# Side-chain swaps in a minibinder for an N-acetyltransferase domain

## The starting design

The starting design is a helical minibinder of 70 residues, set against an N-acetyltransferase domain-containing protein.

Target sequence: MALSAPEPLNAGHDVSQFSCGKPALDHWLKTRALSNQERGFTVVMVVHDAGRVIGYYGLAPTAVLPTAMPRSIKTGQPPNPVPCLLLGQLATDQGWAGQGIGTGLLAHALTRCVQGAKLIGGRALIVNAIDPDAASFWRRRGFLPSKDDQLVLFRSIADIAASLDAGEVRK

Starting binder sequence: DVFEKLEKLSLEELKKLFAEIMKDIYEKGYLPSAAEYKRIMKDAKEIKSKEDMLNYMRIYSKKVEEYFSQ

The two are predicted to dock like this:
Amino acid sequence: MALSAPEPLNAGHDVSQFSCGKPALDHWLKTRALSNQERGFTVVMVVHDAGRVIGYYGLAPTAVLPTAMPRSIKTGQPPNPVPCLLLGQLATDQGWAGQGIGTGLLAHALTRCVQGAKLIGGRALIVNAIDPDAASFWRRRGFLPSKDDQLVLFRSIADIAASLDAGEVRK
Amino acid sequence: DVFEKLEKLSLEELKKLFAEIMKDIYEKGYLPSAAEYKRIMKDAKEIKSKEDMLNYMRIYSKKVEEYFSQ
């Protein structure tokens, strides 16, 4: 039995057993994710073991004021507001921790946000870190904190795209 | 078209309406988190022109349209 590649959440997926250690993320997946997916508010991608969801992320359009963006990301003459993408959720079931599922979901999300920005625009990918430890996780991955809120972090789409292209060259 | 109607409103009217829209959207579970809701509402208060406010609302166009479809 093999894990799925990331695919869009649908009603056939079983979310009932999902537990990532963060009750808000468990609750959102179980009660809100499908309706958000169906209404087009958030793209929800899942990894599952025979239909049992063991990891997911959510990607949605959002906006940021230029004054909140780190200077290194705010190049040229950005629009006001700046269209961005939000990685609003990223979670892996605790029973599957330490197997690279979260890393794989993040890599998939980065690819998708570059694709999404090509289609609808977007200067940066945004995360809202739940606490300082989560913020540190994102800083280690090239995200820069907002001037106004250390728990709001940004990574430019240009930087993400360059990083993915470098990885593709290495093979 | 919802945005054709919105173009007739003042900046102050747009801000009040957007606050009502996003409160409803948040209460229905259509925003990713409380943190995102707070950030959106804080940023909307800082917008100083009608054109910028309309552009801001367009980024959330599916949610704006959802509000008026109810």

Nothing here has been measured: every structure and every effect on binding is a prediction.

A binder loop carrying Gly29, Tyr30 and Pro32 lies against the target's Asn36, Arg39, Phe41 and Leu86. Binder helix 3 crosses the target strands at Thr62 and Asn128, while helix 4 runs from the target's Asn80 and Pro81 to its Phe41. Each variant is built from, and compared with, the best design so far, called the parent.

## The loop and helix 3

P32V/R39I replaces binder Pro32, which rests on target Leu86 and makes a backbone hydrogen bond to Gln89, and binder Arg39, which hydrogen-bonds to target Thr62 and the Ala63 backbone and touches Val152. Modelled with the target, the variant appears to be a much weaker binder. It has no reliable placement, perhaps because valine frees the loop or because isoleucine lacks arginine's reach and polar tip.

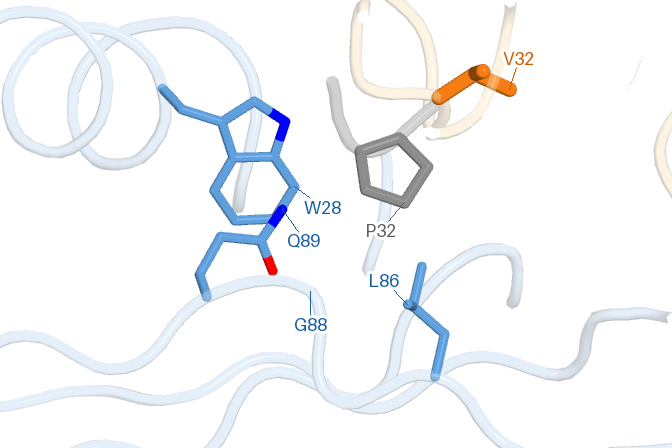
P32V overlaid on the parent's pose near target Trp28, Leu86 and Gln89, with the old side chain gray, the new one orange and target residues blue. Each close-up shows one of several predicted models, with close polar atoms joined by dashes; the text counts only contacts that most of the models share.

Y30K/D43P changes binder Tyr30, which hydrogen-bonds to target Arg39 and lies against it and Phe41, and binder Asp43, which touches target Leu65. Predicted binding is far looser than the parent's. Again the position of the binder is uncertain. Lysine would bring a positive charge beside the target arginine, and proline could distort helix 3.

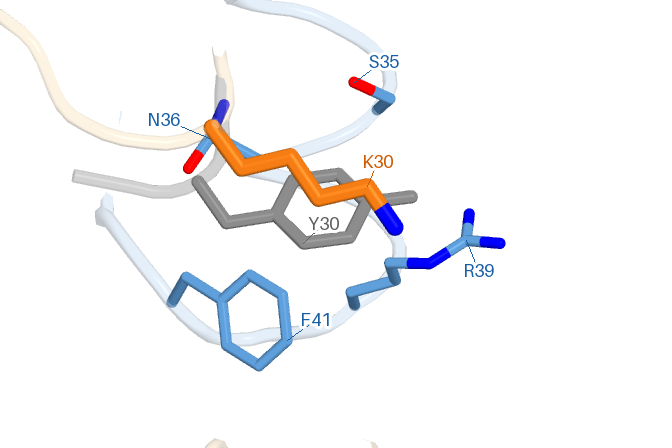
Y30K overlaid on the parent's pose near target Asn36, Arg39 and Phe41.

## Around target Arg39 and Phe41

S33T/E66Q alters binder Ser33, which grazes target Asn128, and Glu66, which forms a salt bridge with target Arg39 and contacts Phe41. Per the model, the pair probably lowers affinity. Thr33 only brushes target Gly88 and Asn128, while Gln66 keeps Phe41 but loses the salt bridge. Giving up the charge pair with nothing in return is a plausible cause.

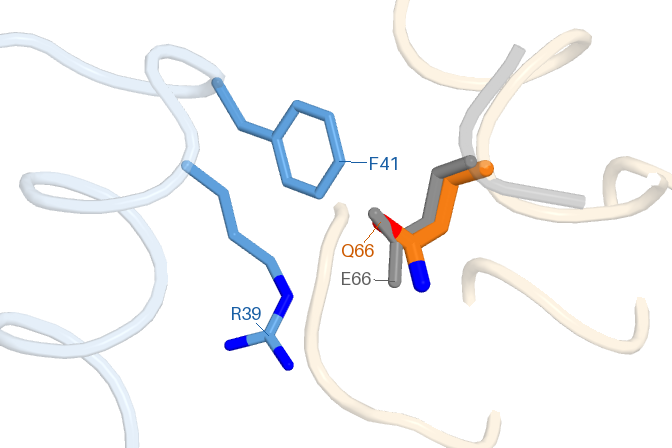
E66Q beside target Arg39 and Phe41.

Y30N/K62I removes the Tyr30 ring from target Arg39 and Phe41, and replaces binder Lys62, another neighbor of Phe41. The swaps are predicted to destabilize the complex severely. Both new residues still reach Phe41, but Asn30 leaves target Arg39 and hydrogen-bonds to Asn36. New loop backbone bonds to target Trp28 and Arg32 apparently do not compensate.

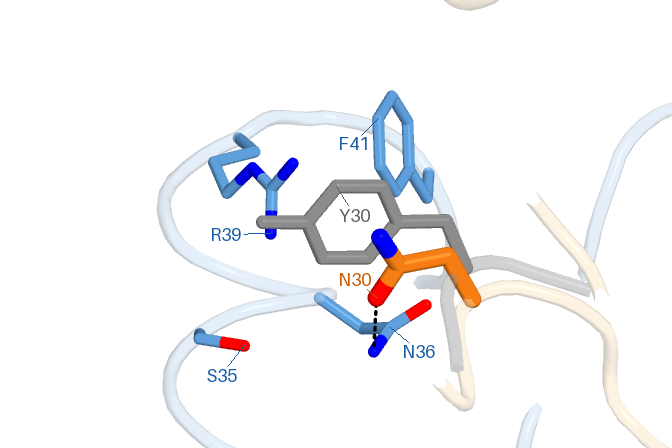
Y30N beside target Asn36, Arg39 and Phe41.

## The helices against the target strands

E36K/Y56R changes binder Glu36, which hydrogen-bonds to target Thr62 and Asn128 and touches Leu86, and Tyr56, which covers target Ala63 and Pro81. This variant is seemingly a far weaker binder in the model, and it settles into no dependable pose. Lysine cannot accept hydrogen bonds as glutamate does, and arginine may suit the nonpolar patch poorly.

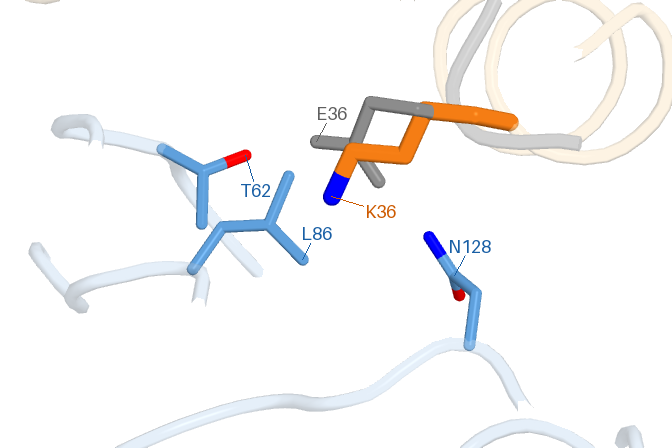
E36K overlaid on the parent's pose near target Thr62, Leu86 and Asn128.

E36Q/E66F changes both the glutamate at target Thr62 and Asn128 and the one paired with target Arg39. Computed binding is about on par with the parent, which is retained. Gln36 keeps Thr62 and Leu86 but loses Asn128, and binder Tyr60 slips off target Ala63. Phe66 lies against target Arg39 and Phe41, suggesting that a ring can stand in for the salt bridge.

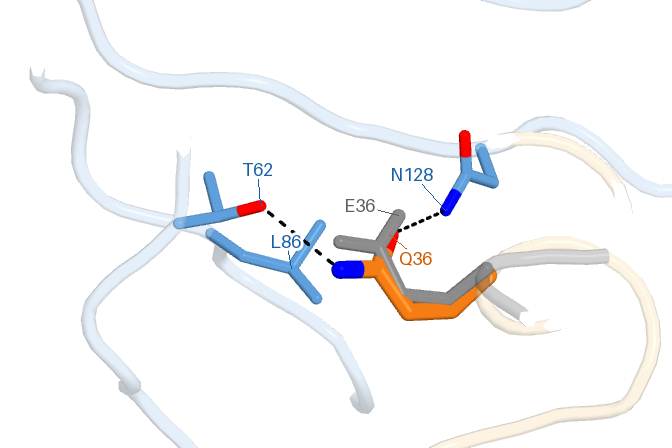
E36Q beside target Thr62, Leu86 and Asn128.

E36R/Y56Q again replaces Glu36, the partner of target Thr62 and Asn128, and Tyr56, the cover for Ala63 and Pro81. Predicted affinity drops sharply. No trustworthy arrangement emerges. As with E36K/Y56R, the fault could lie with a positive charge at 36, a polar side chain at 56, or both.

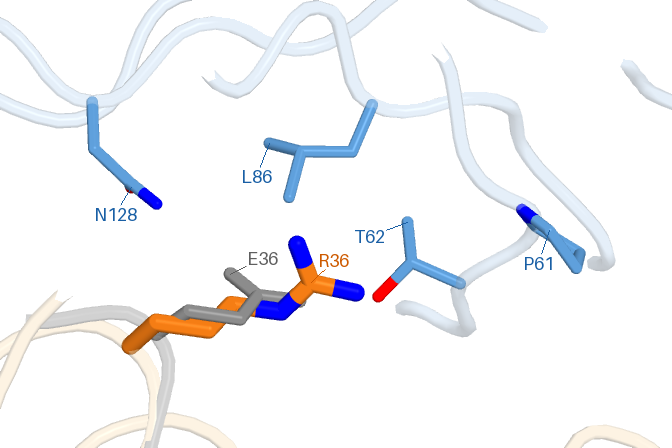
E36R overlaid on the parent's pose near target Thr62, Leu86 and Asn128.

G29Q/R39S replaces binder Gly29, whose backbone bonds to target Asn36, and binder Arg39, which reaches Thr62, Ala63 and Val152. The modelled complex is greatly destabilized, and its geometry is too uncertain to assign contacts. Serine is probably too short to span the gap, and the loop may need glycine's backbone freedom.

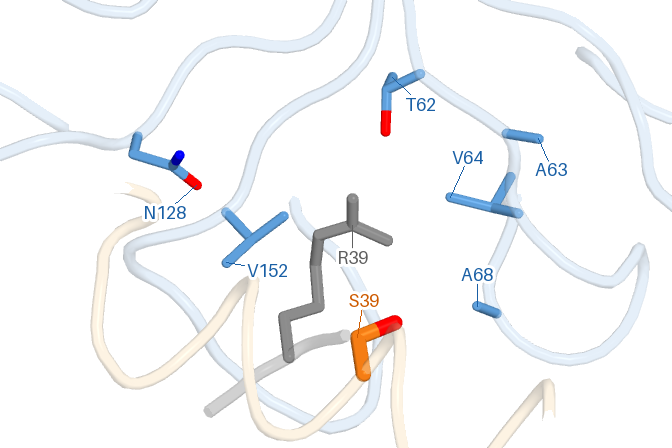
R39S near target Thr62, Ala63, Asn128 and Val152.

## The Phe41 patch

Y30L/K62A changes two binder residues that flank target Phe41, with Tyr30 also bonded to target Arg39. In the modelled complex, the variant looks like a weaker binder. Both new residues touch Phe41, and Leu30 still contacts target Arg39, though without the hydrogen bond. That retained nonpolar contact may explain why the loss is milder than with lysine or asparagine at 30.

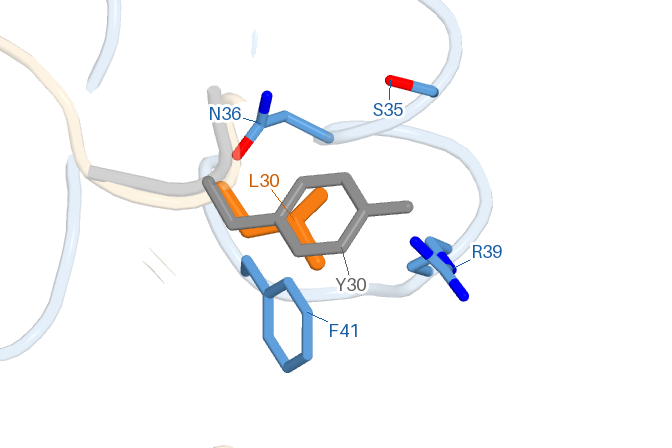
Y30L beside target Asn36, Arg39 and Phe41.

K63Q/E66Y replaces binder Lys63, which touches target Phe41, and Glu66, the salt-bridge partner of target Arg39. The variant is predicted to bind more tightly and becomes the parent. Gln63 stays on Phe41, and Tyr66 lies against both Arg39 and Phe41. Binder Ile59 gains target Pro61, while Tyr60 loses its contacts with Ala63. An aromatic face suits both a guanidinium group and a phenyl ring, but the gain cannot be assigned to Tyr66 alone.

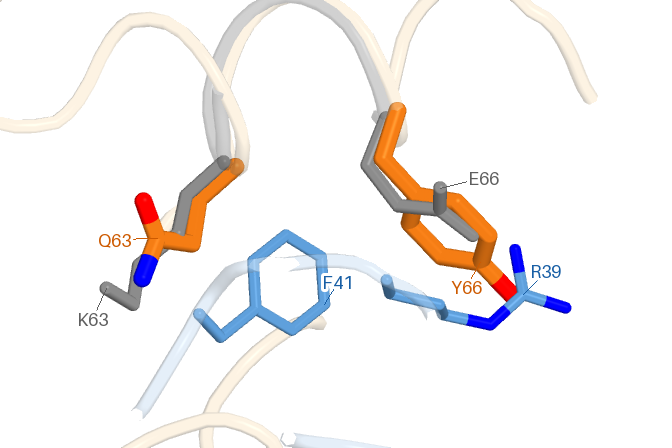
E66Y and K63Q beside target Arg39 and Phe41.

## Helix 4 near target Pro81

D52N/Y56L alters binder Asp52, which hydrogen-bonds to target Asn80, and Tyr56, which sits over Ala63 and Pro81. Per the model, affinity probably changes little, and the swaps are not kept. Asn52 touches Asn80 without the bond, and Leu56 keeps only Pro81. Binder Asn55 gains a bond to the Asn80 backbone, while helix 4 sheds contacts with target Gly40, Pro61 and Thr62. Nonpolar character may be enough at 56.

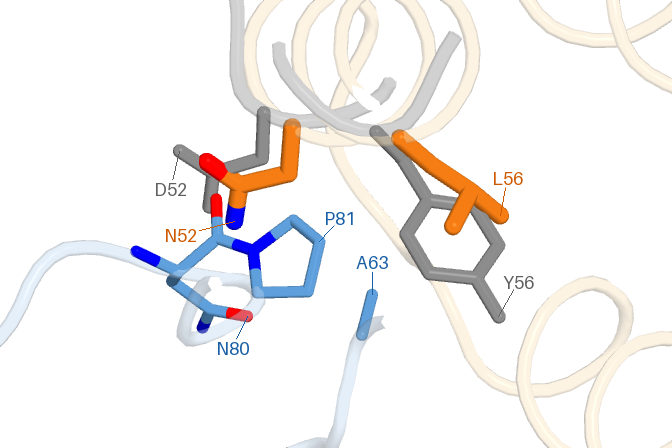
Y56L and D52N near target Ala63, Asn80 and Pro81.

## The loop and helix 3 revisited

G29L/Y30D replaces Gly29, bonded through its backbone to target Asn36, and Tyr30, set against target Arg39 and Phe41. The predicted result is a much less stable complex. The loop rearranges: Leu29 touches target Phe41 and makes a backbone bond to Trp28, while Asp30 moves to Trp28 and Arg32. These contacts seem a poor exchange for the original ones.

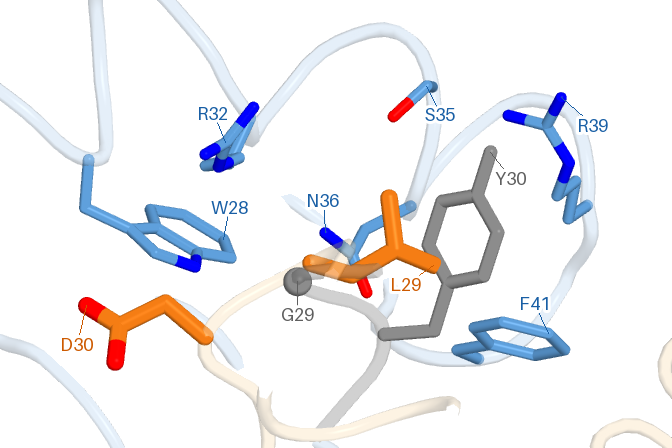
G29L and Y30D near target Trp28, Arg32, Asn36, Arg39 and Phe41.

G29D/E36Q changes the same glycine at target Asn36, along with Glu36, which bonds to target Thr62 and Asn128. As modelled, the variant appears to bind more weakly. Asp29 forms a salt bridge with target Arg32, but the Asn36 bond goes, as does binder Pro32's bond to target Gln89. Gln36 retains only Leu86. E36Q keeps its Thr62 bond when paired with E66F, so a displaced loop may be responsible here.

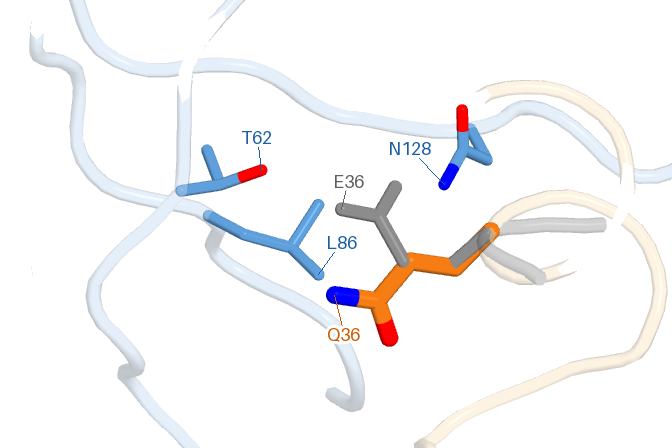
E36Q beside target Thr62, Leu86 and Asn128.

D43N/Y67W replaces binder Asp43, which touches target Leu65, and Tyr67, which has no persistent target contact. Binding is computed to be tighter, and this variant becomes the parent. Asn43 stays on Leu65, and Trp67 likewise makes no lasting contact. Binder Arg39 trades its bonds to target Thr62 and Ala63 for one to Asn128, which Glu36 releases. A neutral amide may suit the leucine better than a charge, but the contacts do not clearly explain the gain.

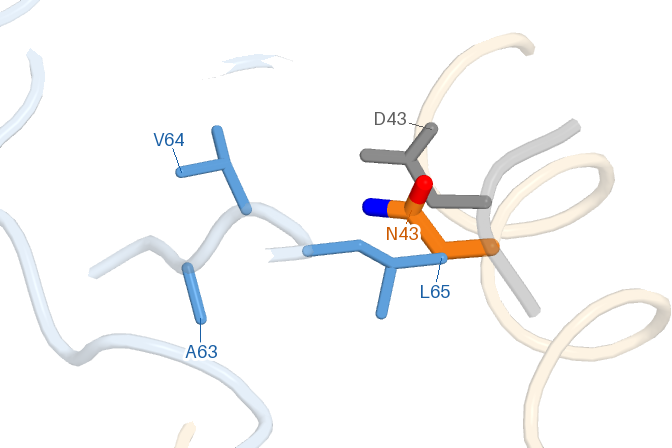
D43N near target Ala63, Val64 and Leu65.

L31R/R39F changes binder Leu31, which only skims target Trp28 and Asn36, and binder Arg39, now bonded to target Asn128. The model indicates a steep fall in affinity. Arg31 hydrogen-bonds to target Asn36 and the backbone of Phe41 and Pro61, while Phe39 meets Val64 and Val152. However, the Asn128 bond is lost, Gly29 lets go of target Asn36, and Pro32 leaves Leu86 and Gln89. The new contacts probably cost the loop its seating.

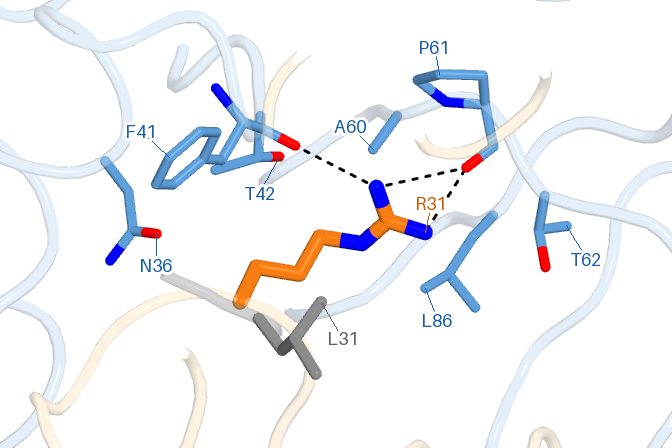
L31R near target Asn36, Phe41, Ala60 and Pro61.

## The final design and what the target favors

The best design carries D43N/K63Q/E66Y/Y67W. It is predicted to bind far better than the starting design, with a confidently modelled interface.

Final binder sequence: DVFEKLEKLSLEELKKLFAEIMKDIYEKGYLPSAAEYKRIMKNAKEIKSKEDMLNYMRIYSKQVEYWFSQ

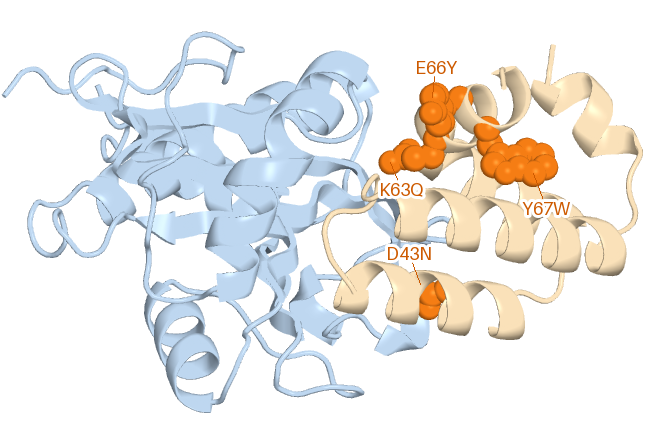
The whole final complex, with the target pale blue, the binder pale orange and the side chains that differ from the start as orange spheres.

Because all swaps come in pairs, preferences at single positions are inferences. The predictions favor aromatic cover for target Arg39 and Phe41, from binder Tyr30 and Tyr66, with Lys62 and Gln63 alongside. They also favor a loop that keeps Gly29 at target Asn36 and Pro32 at Leu86 and Gln89.

Along the target strands, the favored binder has a hydrogen-bond acceptor at 36 for Thr62, preferably glutamate, and a long donor, arginine, at 39 for Asn128. Binder Tyr60 also bonds to target Thr62, and Ile59 lies across Pro61, Thr62, Ala63 and Pro83. Tyrosine or leucine at 56 covers target Pro81, while binder Asn43, Glu46 and Ile47 surround target Leu65.

The predictions argue against a positive charge at binder position 36, a strongly polar residue at 56, proline in helix 3, and replacing binder Gly29, Tyr30 or Arg39. They also disfavor new loop contacts that displace the existing backbone hydrogen bonds.